# Mutations at the interface between a nanobody and TusB

The target is the sulfurtransferase complex subunit TusB: MATVCLSALPSGDTMRRNRLLNLTRSLASKDNVSLVLYGDGVYNLINGSQAAAEMAEAPVTIYAIAEDIELRGLAGKIVSQAQQVDYGKVVDLVMEADHTITGL

The starting nanobody, numbered sequentially along its chain, is: EVQLVESGGGLVQPGGSLRLSCTTSTSSYSTLYTGWYRQAPGKQRELVASIWYGDVKKYADSMKGRFTISRDNARNTVFLEMNNLTTEDTAVYYCNAILENADFIVRLYWGQGTQVTVSS

The predicted pose of the binder on its target:
């Protein structure tokens, strides 16, 4: 089964990040899990940050929205473990997934 | 049941303009994404314009400067304004949307399409 998690959680919210990562680990034990970070959620992927190190260890495929990265001036600053994609990829992921959740 | 309804299509002469509307049947869902696509006979469906959370807009390169996407939250409607139309813009135009319900479940919905015909 395939599950897509969409998240715009702020990078400074360590408790919500921990909940998201724990959920993704639990889901990944049984499913193919994709995590899509959008909006301000892309700040969790800045190379060299603690948030990015935690995200990189999650057993999931990580996507980051290129448009949100560009608008925030983060070009070239995002960890290589995150695939930078446009919103068209999000549409494809949601269309193909068995479950899609947000609000984490 | 949630539905997306396109309207505003029709016949227009080259150089003309049309405004397409994509209306969501309920206001109880949050919209994360609305995209406008088109499909000409024998061709693959292609993205024309999209509007994402935070009013982030994207246009296919061939439509930049001619097409404008906008949102009216009070009417649960996303518009596509199409200017300087040519016969190459003739297609069925579809909207889709990624909607979130109150339980944070997200689904993709497609409209049924509206025909745009550009002809002398």
């Amino acid at each position: 089964m395939a599950t897509v998690c969409l998240s715009a959680l702020p990078s400074g919210d360590t408790m919500r990040r921990n909940r998201l990562l724990n959920l993704t680990r639990s889901l990944a034990s049984k499913d193919n899990v994709s995590l899509v970070l959008y909006g301000d959620g892309v700040y969790n992927l800045i190379n060299g940050s603690q948030a990015a190190a935690e995200m990189a260890e999650a057993p999931v495929t990580i996507y980051a929205i290129a448009e949100d990265i560009e608008l925030r001036g983060l070009a070239g600053k995002i960890v290589s473990q995150a695939q930078q994609v446009d919103y068209g990829k999000v549409v494809d992921l949601v269309m193909e997934a068995d479950h899609t959740i947000t609000g984490l | 049941e949630v539905q997306l309804v396109e309207s505003g299509g029709g016949l227009v002469q080259p150089g003309g303009s049309l405004r397409l509307s994509c209306t969501t049947s309920t206001s109880s869902y949050s919209t994360l994404y609305t995209g406008w696509y088109r499909q000409a006979p024998g061709k693959q469906r292609e993205l024309v314009a999209s509007i994402w959370y935070g009013d982030v807009k994207k246009y296919a390169d061939s439509m930049k400067g001619r097409f404008t996407i906008s949102r009216d939250n009070a009417r649960n409607t996303v518009f596509l304004e199409m200017n300087n139309l040519t016969t190459e813009d003739t297609a069925v135009y579809y909207c889709n949307a990624i909607l979130e319900n109150a339980d944070f479940i997200v689904r993709l919905y497609w409209g049924q399409g509206t025909q745009v015909t550009v002809s002398s």

All structures and binding effects described here are computed predictions, not experimental measurements.

## CDR2 and the CDR3 backbone pairing

The first variant mutates nanobody Lys58 to Thr and Phe104 to Glu, and its predicted binding strength is far lower than that of the parent, here the starting design. In the parent, Lys58 of CDR2 forms a salt bridge with TusB Asp86, and Phe104 of CDR3 shares a backbone hydrogen bond with TusB Thr102. The variant has no reliable pose, so the cause of the loss is unclear.

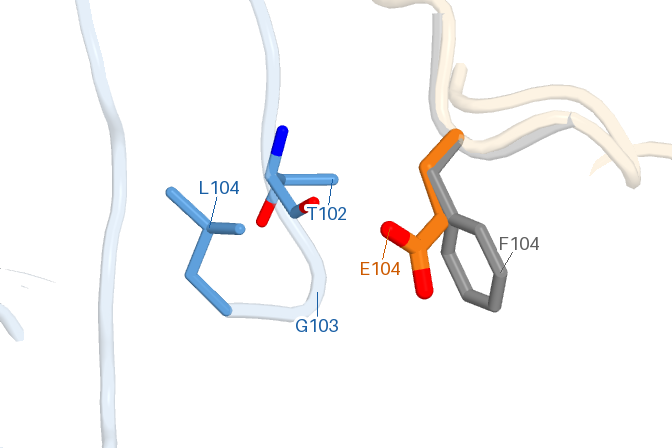
Phe104 to Glu, overlaid on the parent's pose, with the old side chain gray, the new one orange and TusB Thr102, Gly103 and Leu104 blue. Here and below, any dashes link polar atoms that lie close in one sampled model; the description keeps to bonds found in a majority of the models.

For Tyr53 to Trp with Lys58 to Arg, the computed change in binding is a large decrease. The parent's Tyr53, in CDR2, rests against TusB Tyr38. Both mutations keep the character of the side chain but enlarge it, so crowding is conceivable, although the model cannot place the variant with confidence.

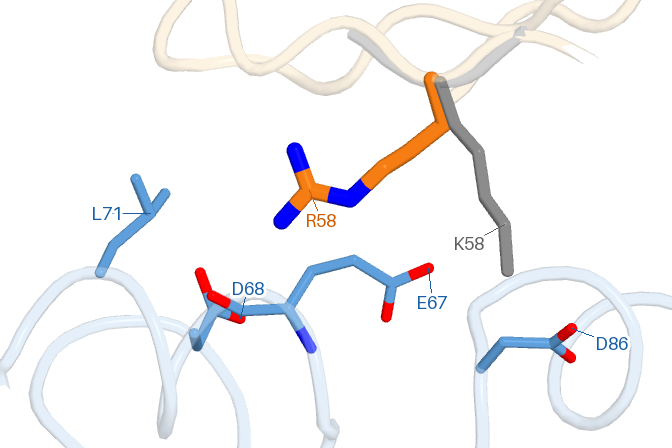
Lys58 to Arg, overlaid on the parent's pose, with TusB Glu67, Asp68, Leu71 and Asp86.

Mutating Ile98 to Ser and Val106 to Thr is predicted to reduce binding greatly. In the parent's CDR3, Ile98 touches TusB Val91, while Val106 lies against TusB Leu6, Thr100 and Thr102 and pairs with the Thr100 backbone. No dependable pose emerges, but hydroxyl groups plausibly suit these largely nonpolar contacts poorly, since burying them costs hydrogen bonds to water.

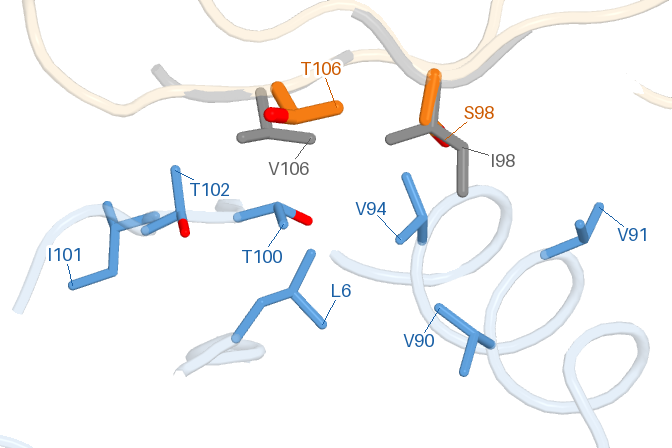
Val106 to Thr and Ile98 to Ser, overlaid on the parent's pose, with TusB Leu6, Val91, Thr100 and Thr102.

## Contacts around TusB Tyr38, Asp86 and Tyr87

Tyr33 to Met with Ile105 to Tyr is expected to impair binding severely. Tyr33 of CDR1 leans on TusB Tyr87 and Val91, whereas Ile105 of CDR3 only grazes TusB Thr100. The new arrangement is uncertain, and neither mutation can be singled out.

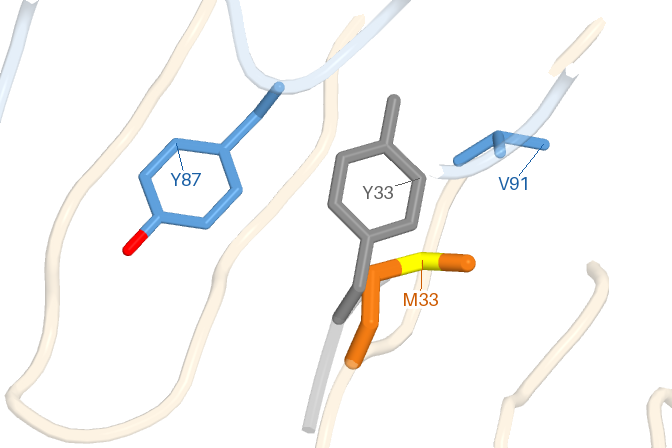
Tyr33 to Met, with TusB Tyr87 and Val91.

For the nanobody carrying Lys58 to Gly and Phe104 to Gly, modelled association is strongly disfavored relative to the parent. Glycine cannot form the salt bridge to TusB Asp86, though it could still bond to the Thr102 backbone. With no trustworthy pose, the contacts do not explain the result.

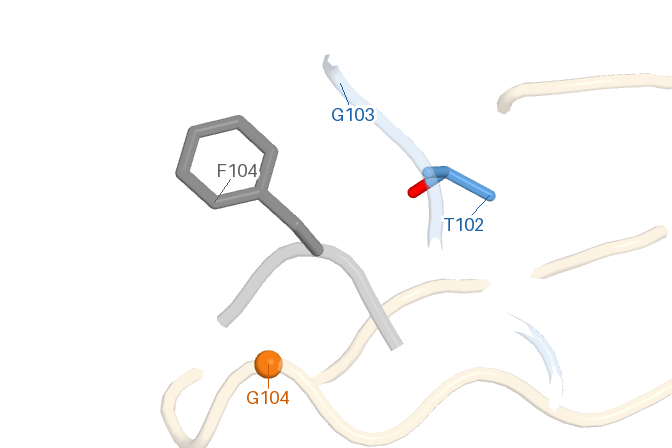
Phe104 to Gly, with TusB Thr102 and Gly103.

With Leu32 to Ile and Lys58 to Arg, predicted binding strength is far below the parent's. Leu32 of CDR1 only brushes TusB Leu6 and Tyr38, and arginine retains the charge that pairs with TusB Asp86. These conservative mutations yield no settled pose, and the size of the loss is unexplained.

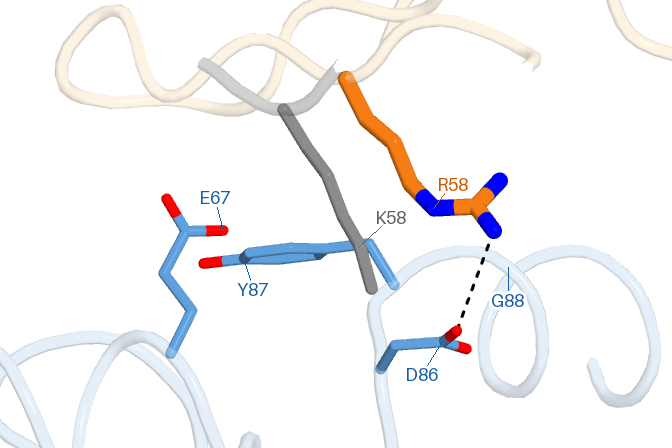
Lys58 to Arg, with TusB Glu67, Asp86, Tyr87 and Gly88.

For Tyr53 to Pro with Phe104 to Ile, the computed change is a decrease in binding. Proline removes the aromatic ring that meets TusB Tyr38 and may distort CDR2, while isoleucine branches close to the backbone that pairs with TusB Thr102. Either could matter, but the variant cannot be placed reliably.

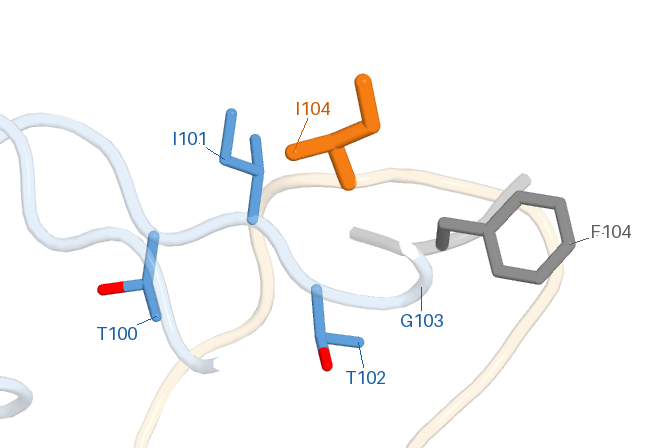
Phe104 to Ile, overlaid on the parent's pose, with TusB Thr100 through Gly103.

## CDR3 against the TusB helix

Mutating Ile105 to Leu and Leu108 to Val is predicted to reduce binding. Nanobody position 105 goes from grazing TusB Thr100 to having no consistent contact. Leu108 sits on Val91 and Met95 of a TusB helix, and valine keeps both partners and adds Val94. The shorter side chain may fit less snugly, but the contacts alone do not account for the loss.

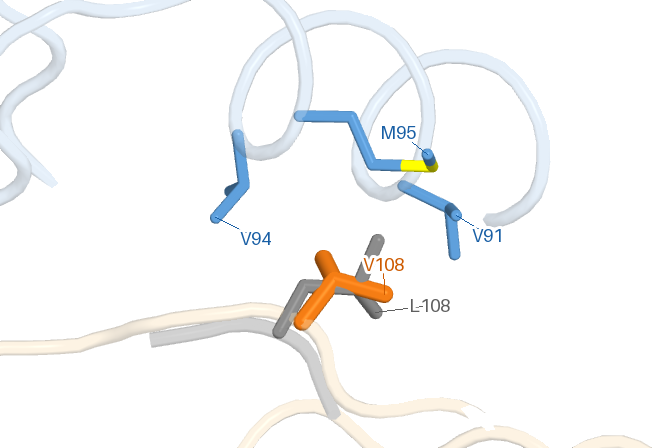
Leu108 to Val, with TusB Val91, Val94 and Met95.

Phe104 to Tyr with Leu108 to Lys is expected to impair binding. Tyrosine adds a hydroxyl to the residue paired with TusB Thr102, and lysine brings a charge to the site facing TusB Val91 and Met95. The pose is unresolved, but a charge would plausibly be costly on this hydrophobic surface.

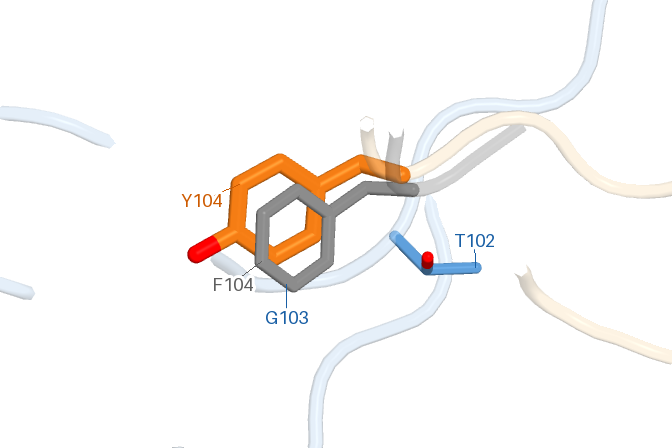
Phe104 to Tyr, with TusB Thr102 and Gly103.

## CDR1 and CDR3 at the TusB tyrosines

For the nanobody carrying Leu32 to Phe and Tyr33 to Ala, modelled association is favored over the parent. Phe32 settles against TusB Leu6 and Tyr38, which leucine hardly reaches, and Ala33 keeps contact with TusB Tyr87 but gives up Val91. Nanobody Leu47 and Ser50 now also touch TusB Tyr87, and Gly35 gains a backbone hydrogen bond to it, suggesting that a small residue at 33 makes room for the target's ring.

The predicted gain comes even though nanobody Trp52 leaves TusB Tyr38, Ile98 leaves TusB Val91 and Lys58 loses its salt bridge. The two mutations are not tested separately, and both are carried into the new parent.

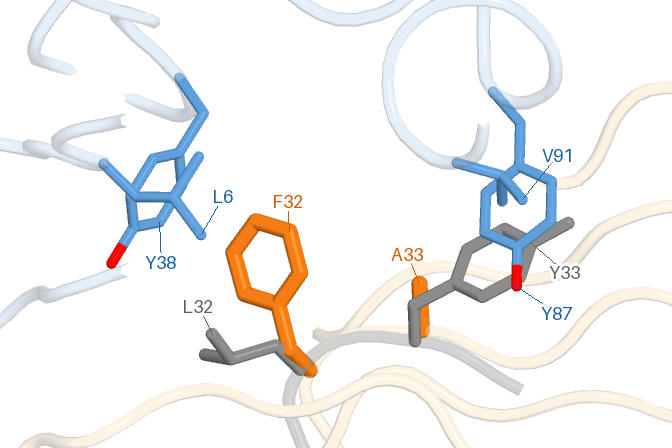
Leu32 to Phe and Tyr33 to Ala, with TusB Leu6, Tyr38, Tyr87 and Val91.

With Ile98 to Leu and Phe104 to Gly, predicted binding strength is far higher than the parent's. Ile98 now contacts TusB Tyr87, and leucine, branching farther from the backbone, reaches TusB Val94 as well. Gly104 gives up the phenylalanine's packing against TusB Thr102 and Gly103 but retains the backbone hydrogen bond. The ring is therefore dispensable in this setting, although the gain cannot be assigned to either mutation. This variant becomes the parent.

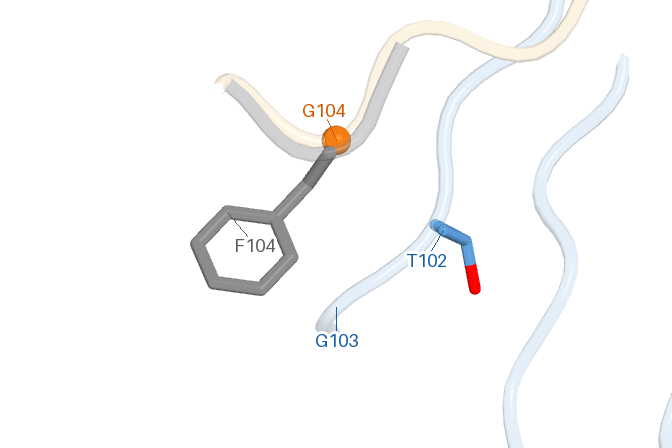
Phe104 to Gly, with TusB Thr102 and Gly103.

For Ala33 to Ile with Leu108 to Lys, the computed change in binding is a large decrease. Isoleucine may crowd TusB Tyr87 where alanine fits, and lysine again replaces a hydrophobic partner of TusB Val91 and Met95. Both readings are inferences, as no credible pose is found.

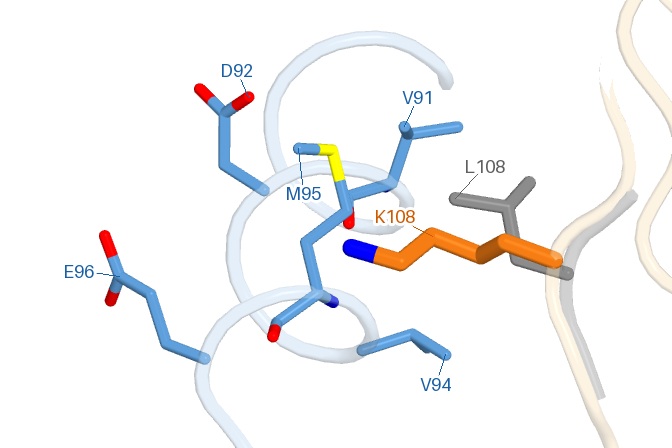
Leu108 to Lys, overlaid on the parent's pose, with TusB Val91, Asp92, Val94, Met95 and Glu96.

Mutating Phe32 to Ile and Lys58 to Ser is predicted to enhance binding greatly. Ile32 holds TusB Tyr38 but releases Leu6. The parent's Lys58 lies against TusB Glu67, whereas serine has no persistent partner.

Elsewhere, nanobody Trp52 regains TusB Tyr38, Glu100 forms a hydrogen bond to TusB Thr102, Val106 shifts its packing from TusB Thr102 to Ile101, and Val56 leaves TusB Leu71. Since both mutated positions shed contacts, the benefit may come from this wider reseating. Both mutations are carried forward.

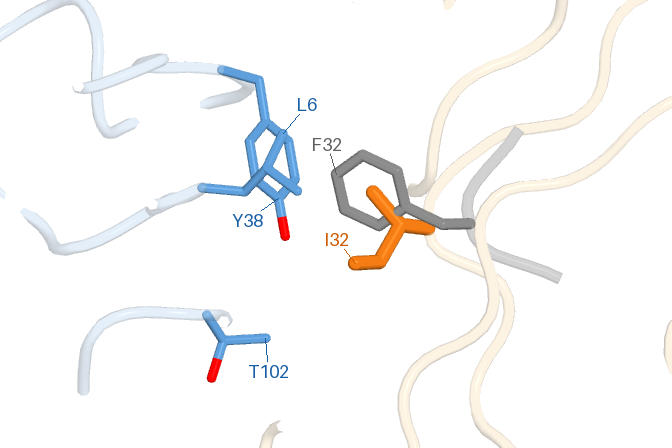
Phe32 to Ile, with TusB Leu6, Tyr38 and Thr102.

## The surroundings of TusB Tyr87 and its helix

Gly35 to Leu with Ser50 to Lys is expected to impair binding severely. In the parent, Gly35 skims TusB Tyr87 and Ser50 rests against it. Longer side chains could fill the space that this ring occupies, though the variant's pose is too uncertain to show it.

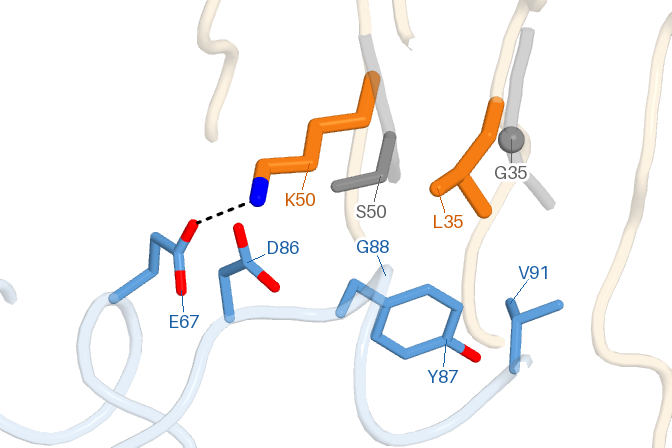
Ser50 to Lys and Gly35 to Leu, with TusB Glu67, Asp86, Tyr87 and Val91.

For the nanobody carrying Gly104 to Ser and Leu108 to His, modelled association is strongly disfavored relative to the parent. Ser104 keeps the backbone bond to TusB Thr102 and adds another hydrogen bond to it, while His108 retains TusB Met95 but trades Val91 for Val94. Nanobody Gly35 and Asn96 gain backbone hydrogen bonds to TusB Tyr87, and Asn96 also meets TusB Val91. The added contacts do not explain the loss; one possibility is that polar histidine suits the helix less well than leucine.

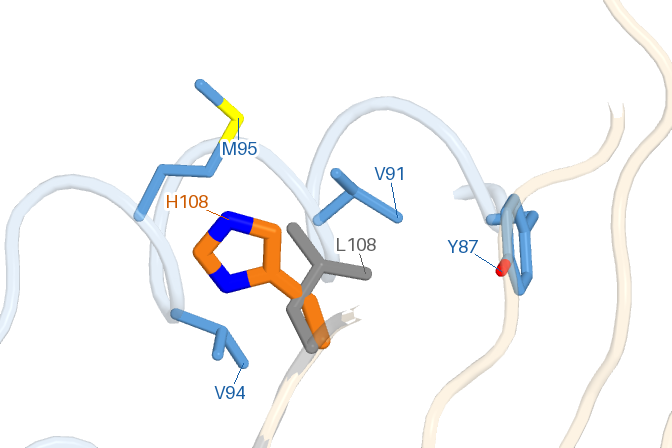
Leu108 to His, with TusB Tyr87, Val91, Val94 and Met95.

With Gly35 to Thr and Leu98 to Asp, predicted binding strength is far lower than the parent's. Threonine adds bulk beside TusB Tyr87, and aspartate puts a charge where leucine covers TusB Tyr87 and Val94. Crowding and charge burial are both plausible, but no firm pose distinguishes them.

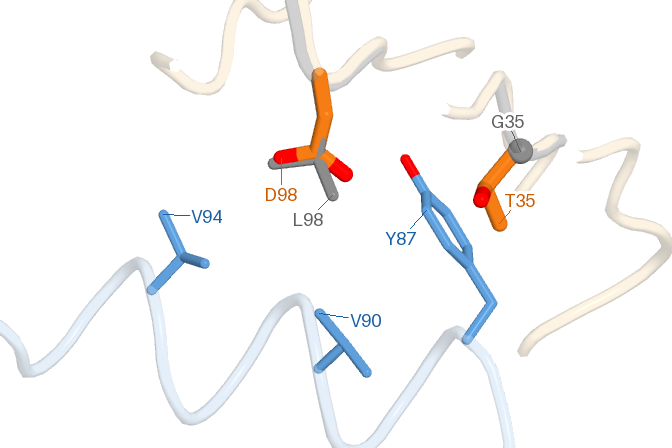
Leu98 to Asp and Gly35 to Thr, overlaid on the parent's pose, with TusB Tyr87, Val90 and Val94.

## The interface as a whole

The best design carries Leu32 to Ile, Tyr33 to Ala, Lys58 to Ser, Ile98 to Leu and Phe104 to Gly. Its interface is modelled with confidence, and it is predicted to bind far better than the starting nanobody.

Its sequence is: EVQLVESGGGLVQPGGSLRLSCTTSTSSYSTIATGWYRQAPGKQRELVASIWYGDVKSYADSMKGRFTISRDNARNTVFLEMNNLTTEDTAVYYCNALLENADGIVRLYWGQGTQVTVSS

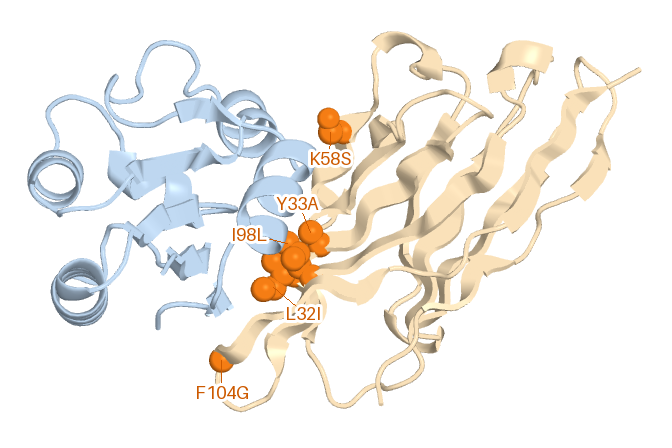
The final complex, with TusB pale blue, the nanobody pale orange and the side chains that differ from the start as orange spheres.

The predictions favor a binder that surrounds TusB Tyr87, using small residues at 33, 35 and 50, packing from Leu47, Trp52 and Leu98, and a hydrogen bond from Asn96. The aromatic Trp52 also covers TusB Tyr38, Ile65 and Val90, with Ile32 supporting the Tyr38 contact. Leucines at binder positions 98 and 108 suit the hydrophobic helix face formed by TusB Val91, Val94 and Met95. In CDR3, Gly104 and the nonpolar Val106 pair with the backbones of TusB Thr102 and Thr100, and Glu100 adds a hydrogen bond to Thr102. The salt bridge from binder position 58 is not required.

Because every variant pairs two mutations, preferences at single positions remain inferences. With that limit, the predictions argue against added bulk at binder positions 33, 35 and 50 of this design, and against polar or charged side chains at 98, 106 and 108.